# Minibinder replacements against a Macrococcus SpoOB alpha-helical domain-containing protein

Target sequence: MHNVETYMKTKHDLANQLQLLDAYFTLGQQDKAERLSKNIIAKFRDEQQFLKLNCPKSIQYYVDTTLDERLFEWSFEIELLTSAIGNYDEILKAFIQTCIMDYKNRVDTKSLVTISLFETDDEIECIFALTGNIKDTSDVLSSCTIVNDEIIEYKLEIRK

Starting binder: MDIEEFVEFKEFFLQFLEALLKLGPKNARKMIKALIKFLTSGDKFDPEELKEIVEEVKEEAEEN

Folding the sequences together gives this model.
């Protein structure tokens, strides 16, 4: 359990963003301050969509992983129709963990990981993508849908 | 901070930023400094103090 570490890291990350906003306002660069604010808001809205899922195991893994792993910036694209994903939390967490453990071996620099969740009448589609300077594209997981030196994409389809 | 507190903390920060966008630069800087002071003081999460800061920025935004 990383409760104190989570709080301290969260506070420091947010304070750093606010200091950058303050600097833009102080320098009279209101357009840059507005753009930064809108970008932070969009990222937080996307994150909140993930955090509000009835998926406590997946959410706990995300929170814990952001403390321990500094190579990844996380992005979310949540386009679900129902709350059905909550029935598959263990499967979702296992998929995320498998992808992260694989991705750790493929990059040495800060890289973007994106969780995308889409839902149709019959299925929930989970896509986990790594974007960055990928040093090793060999031996990708069988769930791979895209692989090159800039992106690896893994896909999980959950039949409802 | 447990997951529920983490989610709540992030949600209040989002509300702060949404309201901040409605302020002029002088008032925006005032509210940013207040939140920075909150974030850099004390080692404990105080949700009531954070909520007060968020409500103040919302009130300023409504007056604009």
């Amino acid at each position: 359990m990383h409760n104190v570490e989570t709080y301290m890291k969260t506070k420091h990350d947010l304070a750093n963003q606010l200091q950058l906003l303050d600097a833009y306002f102080t320098l009279g660069q209101q357009d840059k301050a507005e753009r930064l604010s809108k970008n932070i808001i969009a990222k937080f809205r996307d994150e909140q969509q993930f955090l509000k899922l009835n998926c406590p195991k997946s959410i706990q893994y995300y929170v814990d992983t952001t403390l321990d792993e500094r190579l990844f910036e996380w992005s979310f694209e949540i386009e679900l129709l129902t709350s059905a994903i909550g029935n598959y939390d263990e499967i979702l967490k296992a998929f995320i963990q498998t992808c992260i453990m694989d991705y750790k071996n493929r990059v040495d620099t800060k890289s973007l990981v994106t969780i995308s969740l889409f839902e149709t009448d019959d299925e929930i589609e989970c896509i986990f993508a790594l974007t960055g300077n990928i040093k090793d594209t060999s031996d990708v997981l069988s769930s791979c849908t895209i692989v090159n030196d800039e992106i690896i994409e893994y896909k999980l389809e959950i039949r409802k | 901070m447990d997951i529920e507190e983490f989610v709540e903390f992030k949600e209040f920060f989002l509300q702060f930023l949404e309201a901040l966008l409605k302020l002029g630069p002088k008032n925006a800087r005032k509210m940013i400094k207040a939140l920075i002071k909150f974030l850099t003081s004390g080692d404990k999460f105080d949700p009531e103090e954070l909520k007060e800061i968020v409500e103040e920025v919302k009130e300023e935004a409504e007056e604009n």

All structures here are models, and every effect on binding is predicted from them rather than measured.

## L17M

Leu17, in the binder's first helix, rests against the target's Ile40 and Ile41. Replacing it with methionine is predicted to improve binding. Met17 keeps both partners and also reaches target Ser37, probably because its longer, flexible chain covers more of this mostly nonpolar patch. This variant becomes the template.

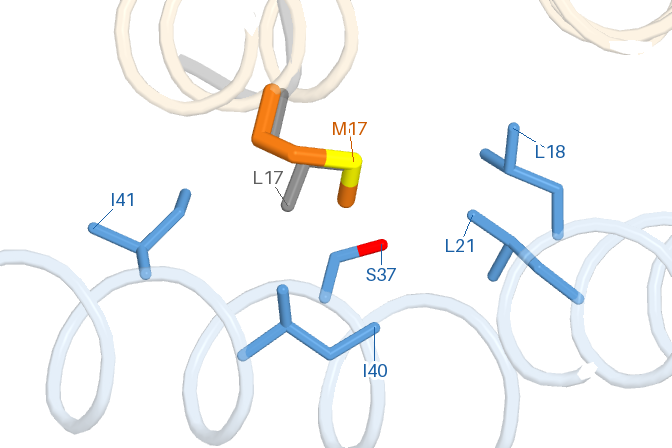
L17M near target Ser37, Ile40 and Ile41, with the old side chain gray, the new one orange and target residues blue. Throughout, dashed lines are the polar contacts of just the one model drawn; the text goes by what most predictions agree on, which may be fewer bonds.

## K33N

Lys33, in the second helix, only grazes target Asp22. Asparagine is predicted to be neutral, and the template stays. Asn33 is just as peripheral, so this lysine's charge seems to contribute little.

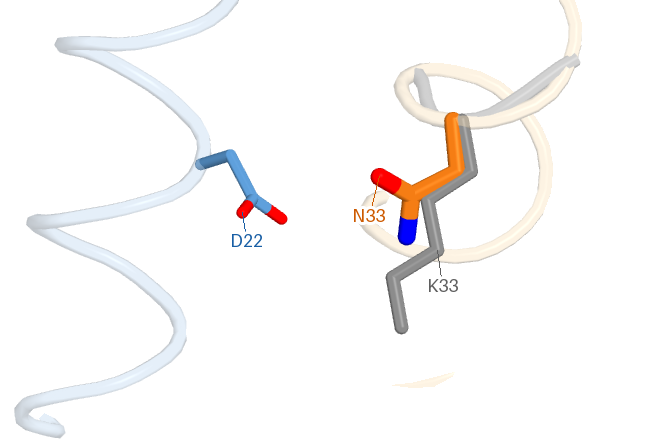
K33N beside target Asp22.

## I3L + F13Y

In the first helix, Ile3 touches target Ile59 and Gln60, while Phe13 lies against target Leu14, Leu18 and Phe44. The modelled interface improves, and both replacements are carried forward.

Leu3 trades Gln60 for target Pro56. Tyr13 retains the nonpolar contacts and adds a hydrogen bond to target Gln17. Either could help, though that bond does not persist in later models of the template.

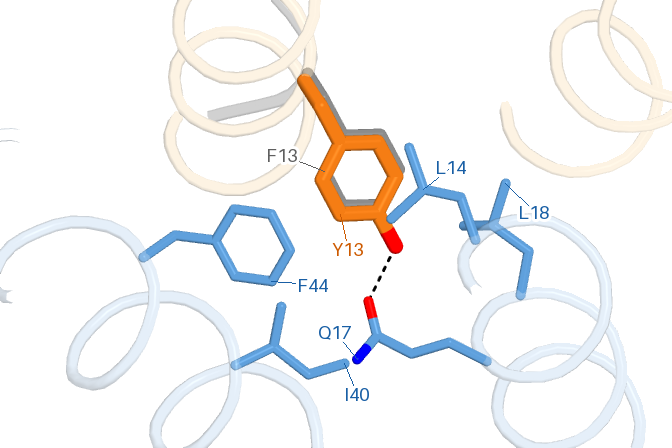
F13Y among target Leu14, Gln17, Leu18 and Phe44.

## V7I + L35M + K44E

Val7, in the first helix, touches target Leu51 and has a backbone hydrogen bond with target Gln48. Leu35, in the second, meets target Leu18, and loop residue Lys44 has a backbone hydrogen bond with target Tyr7. Computed binding goes up, so all three replacements join the template.

Ile7 and Met35 keep their leucine partners, Glu44 only brushes Tyr7, and both hydrogen bonds disappear. Larger or more adaptable nonpolar side chains may fit better, but the contacts do not clearly explain the gain.

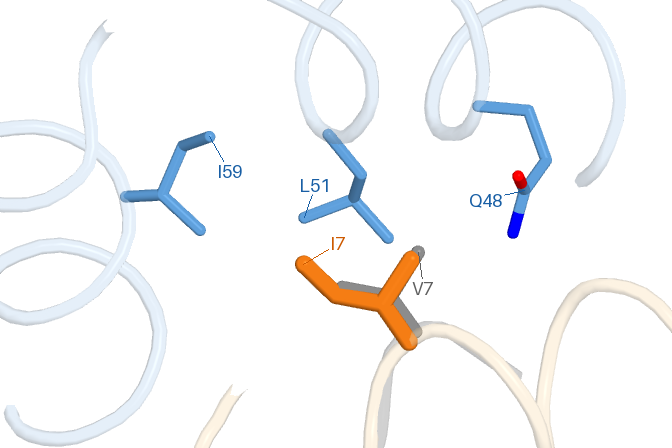
V7I near target Gln48, Leu51 and Ile59.

## I36H

The second helix's Ile36 sits against target Leu18 and Gln19. Histidine leaves computed binding about level and is not kept. His36 hydrogen-bonds to Gln19 and touches target Ala15, but both it and binder Tyr13 lose Leu18. The polar gain may simply offset the lost packing.

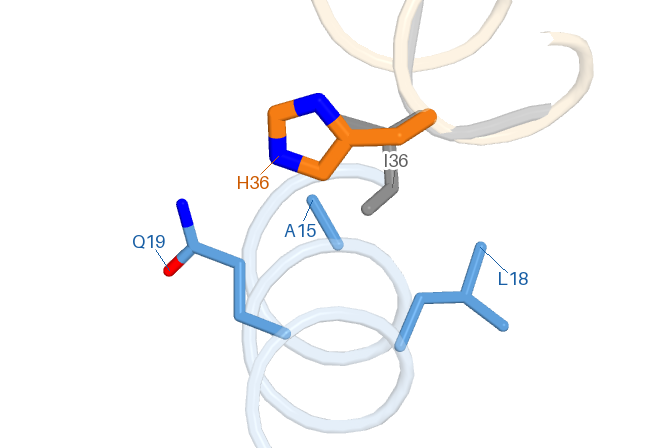
I36H with target Ala15, Leu18 and Gln19.

## M1F + L39Y + D43Q

Met1, at the binder's tip, contacts target Asn3 and Tyr7. Leu39, in the second helix, nestles against target Lys11, Leu14 and Ala15, and loop residue Asp43 has a backbone hydrogen bond with that lysine. The modelled interface deteriorates sharply, and the template stands.

Phe1 keeps the old contacts, Tyr39 exchanges Ala15 for target Leu18, and Gln43 loses the hydrogen bond. Tyrosine may be too bulky for leucine's place, although no replacement is isolated here.

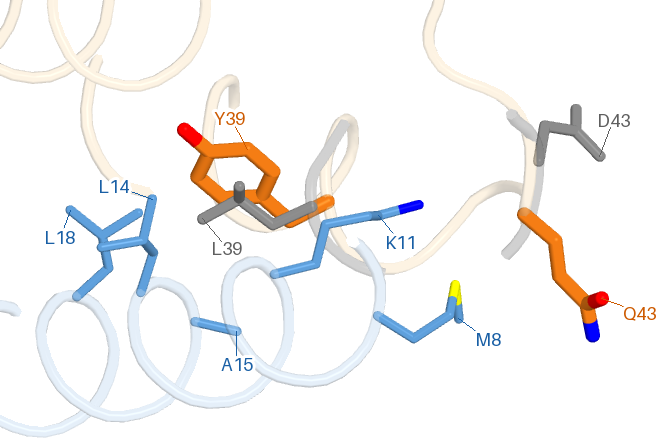
L39Y + D43Q near target Lys11, Leu14, Ala15 and Leu18.

## F6M + K10L + F16M

Along the first helix, Phe6 contacts target Thr6, Tyr7 and Val63. Lys10 lies against target Phe44 and forms a salt bridge with target Glu47, while Phe16 skims target Leu18. This variant is predicted to be strongly deleterious and is dropped.

The binder shifts position. Leu10 meets target Met8 instead, Met6 loses Thr6, and Met16 has no consistent partner. Binder Phe9 also leaves target Tyr7 and Leu14. Losing the salt bridge plausibly removes an anchor, but the other replacements may contribute.

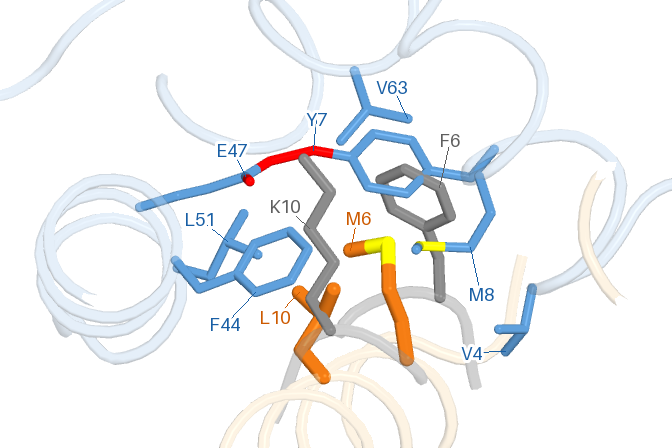
F6M + K10L with target Tyr7, Met8, Phe44, Glu47 and Val63.

## I7N + R29A + F45Y

Ile7 touches target Leu51, and loop residue Phe45 touches target Tyr7. Arg29, in the second helix, forms a salt bridge with target Asp22, a hydrogen bond with Thr26 and a contact with Phe25. Computed binding goes down, so the template is retained.

Asn7 keeps Leu51 and hydrogen-bonds to target Gln48, and Tyr45 keeps Tyr7. Ala29 loses nearly everything, though binder Lys33 now pairs with Asp22. The missing arginine and a polar group beside Leu51 are both plausible costs.

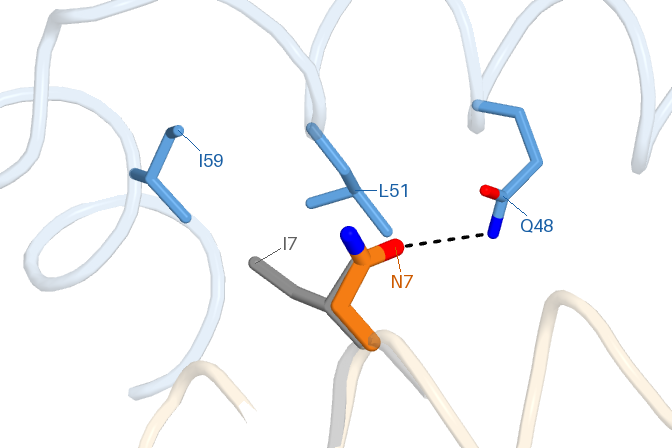
I7N near target Gln48, Leu51 and Ile59.

## F6A + L21Q

Phe6 meets target Thr6, Tyr7 and Val63, while Leu21, farther along the first helix, meets target Glu34, Lys38 and Ile41. The pair is computed to be unfavorable and is discarded. Ala6 has no lasting contact and Gln21 keeps only Ile41, suggesting a penalty for lost packing at one or both ends of the helix.

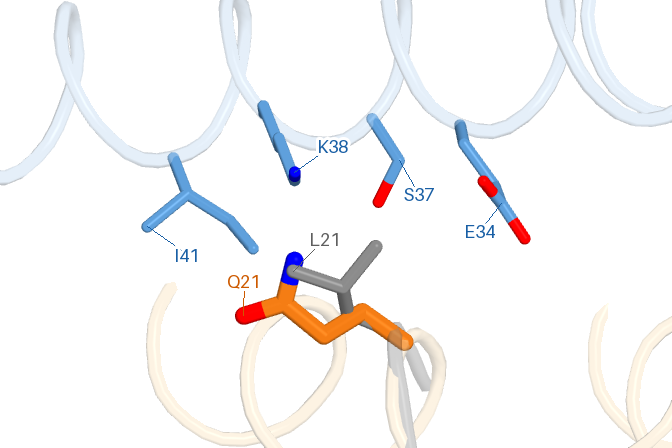
L21Q with target Glu34, Lys38 and Ile41.

## F6V + Y13F + I32V

Phe6 again starts against target Thr6, Tyr7 and Val63, and Tyr13 against target Leu14, Leu18 and Phe44. Ile32, in the second helix, touches target Leu18, Leu21, Asp22 and Phe25. The combination is predicted to be neutral, leaving the template unchanged.

Val6 touches only target Asn3, Phe13 keeps tyrosine's partners, and Val32 loses Phe25. New contacts from binder Leu3 and Phe9 may compensate. Neither the ring at position 6 nor the hydroxyl at 13 appears essential.

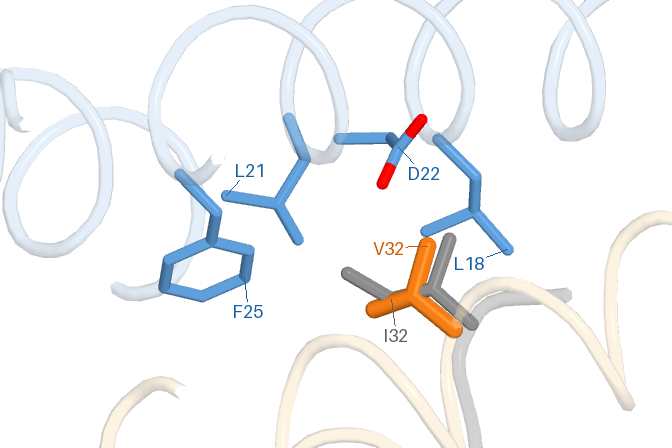
I32V among target Leu18, Leu21, Asp22 and Phe25.

## P25H + G42E

Pro25, at the start of the second helix, rests on target Phe25 and Gln30. Loop residue Gly42 lightly contacts target Met8 and Lys11. Computed binding hardly moves, and neither replacement is kept. His25 loses Gln30 but still touches Phe25 and hydrogen-bonds to its backbone, perhaps an even trade. Glu42 remains marginal.

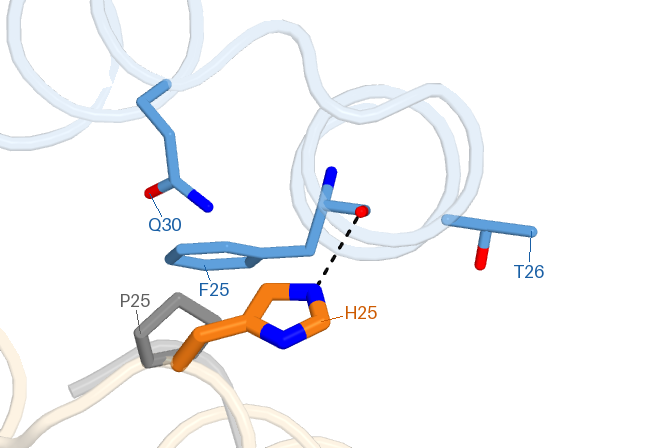
P25H near target Phe25, Thr26 and Gln30.

## L14Y + P25V

Leu14, midway along the binder's first helix, fits against target Ile41, Phe44 and Arg45, and Pro25 against target Phe25 and Gln30. This variant is predicted to impair binding severely, so the template remains.

Val25 preserves proline's contacts. Tyr14 extends to target Gln48, while binder Glu18 loses its salt bridge with Arg45. Crowding by tyrosine is a reasonable guess, but valine's effect on the start of its helix cannot be excluded.

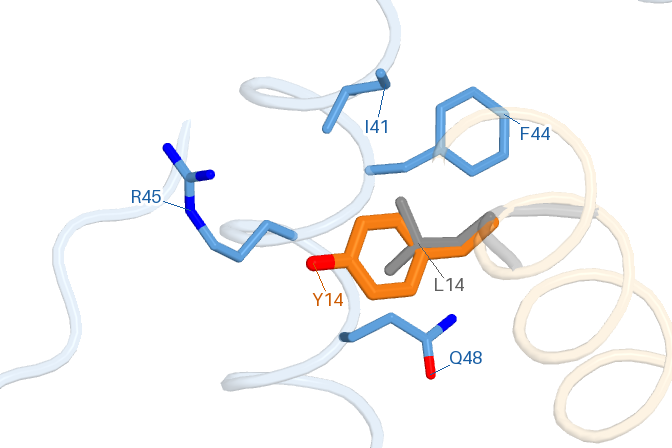
L14Y with target Ile41, Phe44, Arg45 and Gln48.

## I32N

Ile32 occupies the patch formed by target Leu18, Leu21, Asp22 and Phe25. With asparagine, the modelled interface deteriorates, and isoleucine stays. Asn32 hydrogen-bonds to the backbone of Leu18 and keeps the nonpolar neighbors, but that probably cannot repay the cost of burying an amide. The earlier tolerance of valine fits this reading.

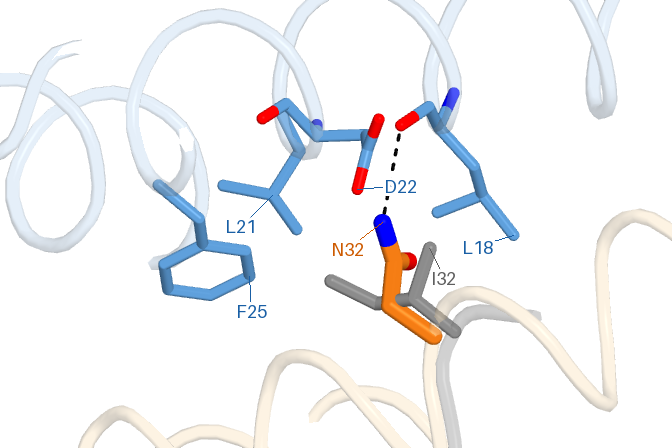
I32N among target Leu18, Leu21, Asp22 and Phe25.

## M1T + F45Y

Met1 contacts target Asn3 and Tyr7, and Phe45 also leans on Tyr7. The replacements are predicted to be neutral and are not adopted. Thr1 makes no stable contact, while Tyr45 stays on Tyr7, suggesting that the binder's tip contributes little.

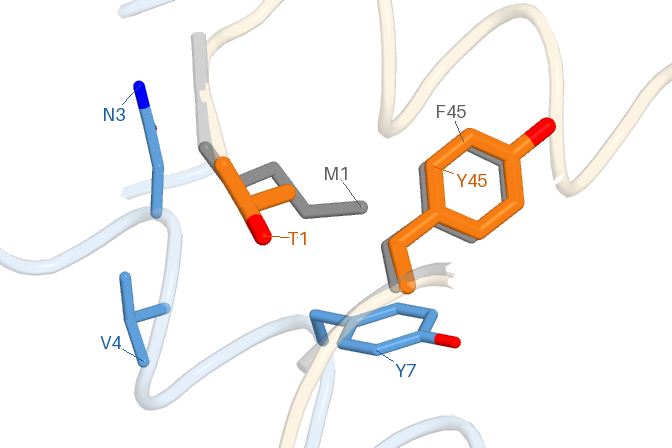
M1T + F45Y near target Asn3, Val4 and Tyr7.

## E18Q

Glu18, in the first helix, touches target Ile41 and forms a salt bridge with target Arg45. Computed binding is essentially unchanged, as is the template. Gln18 keeps only Ile41, so the bridge seems dispensable and is unlikely by itself to explain the L14Y + P25V result.

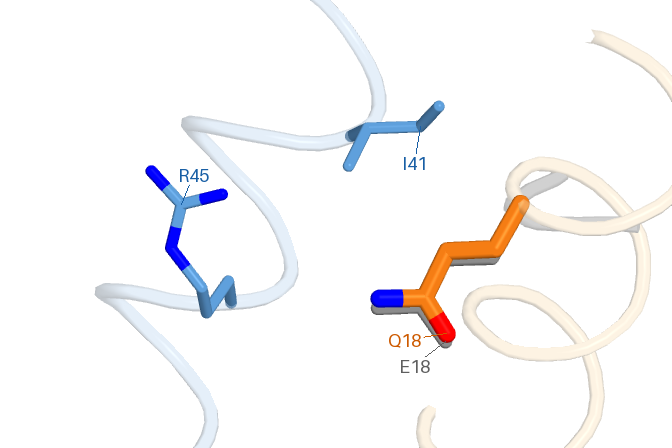
E18Q beside target Ile41 and Arg45.

## Y13Q + F45Y

Tyr13 lies against target Leu14, Leu18 and Phe44, and Phe45 against target Tyr7. This variant is also predicted to be neutral and is not carried forward. Gln13 retains only Phe44, and Tyr45 keeps its partner. The contacts do not explain why losing this much packing costs so little.

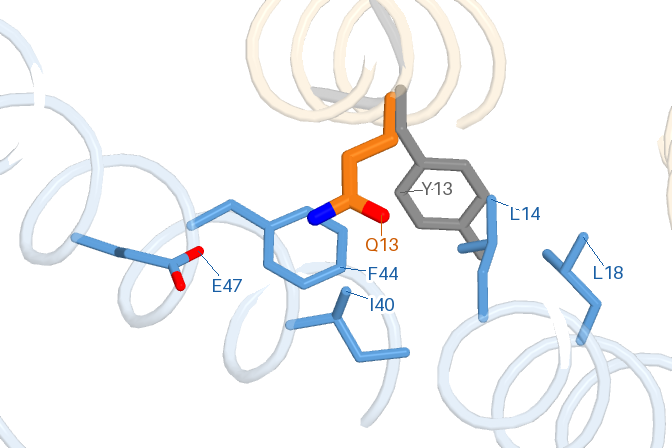
Y13Q with target Leu14, Leu18 and Phe44.

## What the predictions favor

The best design carries I3L + V7I + F13Y + L17M + L35M + K44E. Its interface is modelled with confidence, and its predicted binding is far better than the starting binder's.

Final binder: MDLEEFIEFKEFYLQFMEALLKLGPKNARKMIKAMIKFLTSGDEFDPEELKEIVEEVKEEAEEN

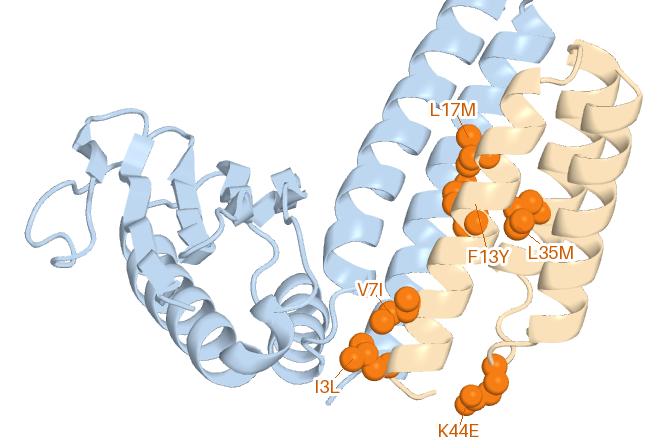
The final complex, with the target pale blue, the binder pale orange and side chains that differ from the start as orange spheres.

The predictions favor nonpolar coverage from both binder helices. The clearest evidence is for methionine at 17, against target Ser37, Ile40 and Ile41, and a nonpolar residue at 32, against target Leu18, Leu21 and Phe25. Leu3, Ile7 and Met35 fit the pattern, though each arrives with other replacements.

Grouped variants also support keeping binder Leu14, Leu21 and Leu39, along with Lys10 facing target Glu47 and Arg29 facing target Asp22. Binder positions 1, 13, 18, 33, 36, 42 and 45 appear more forgiving.

The models argue against asparagine at 32 and, less certainly, against tyrosine at 14 or 39 and removing the charge at 10 or 29. A new hydrogen bond is not enough to favor a replacement that gives up nonpolar packing.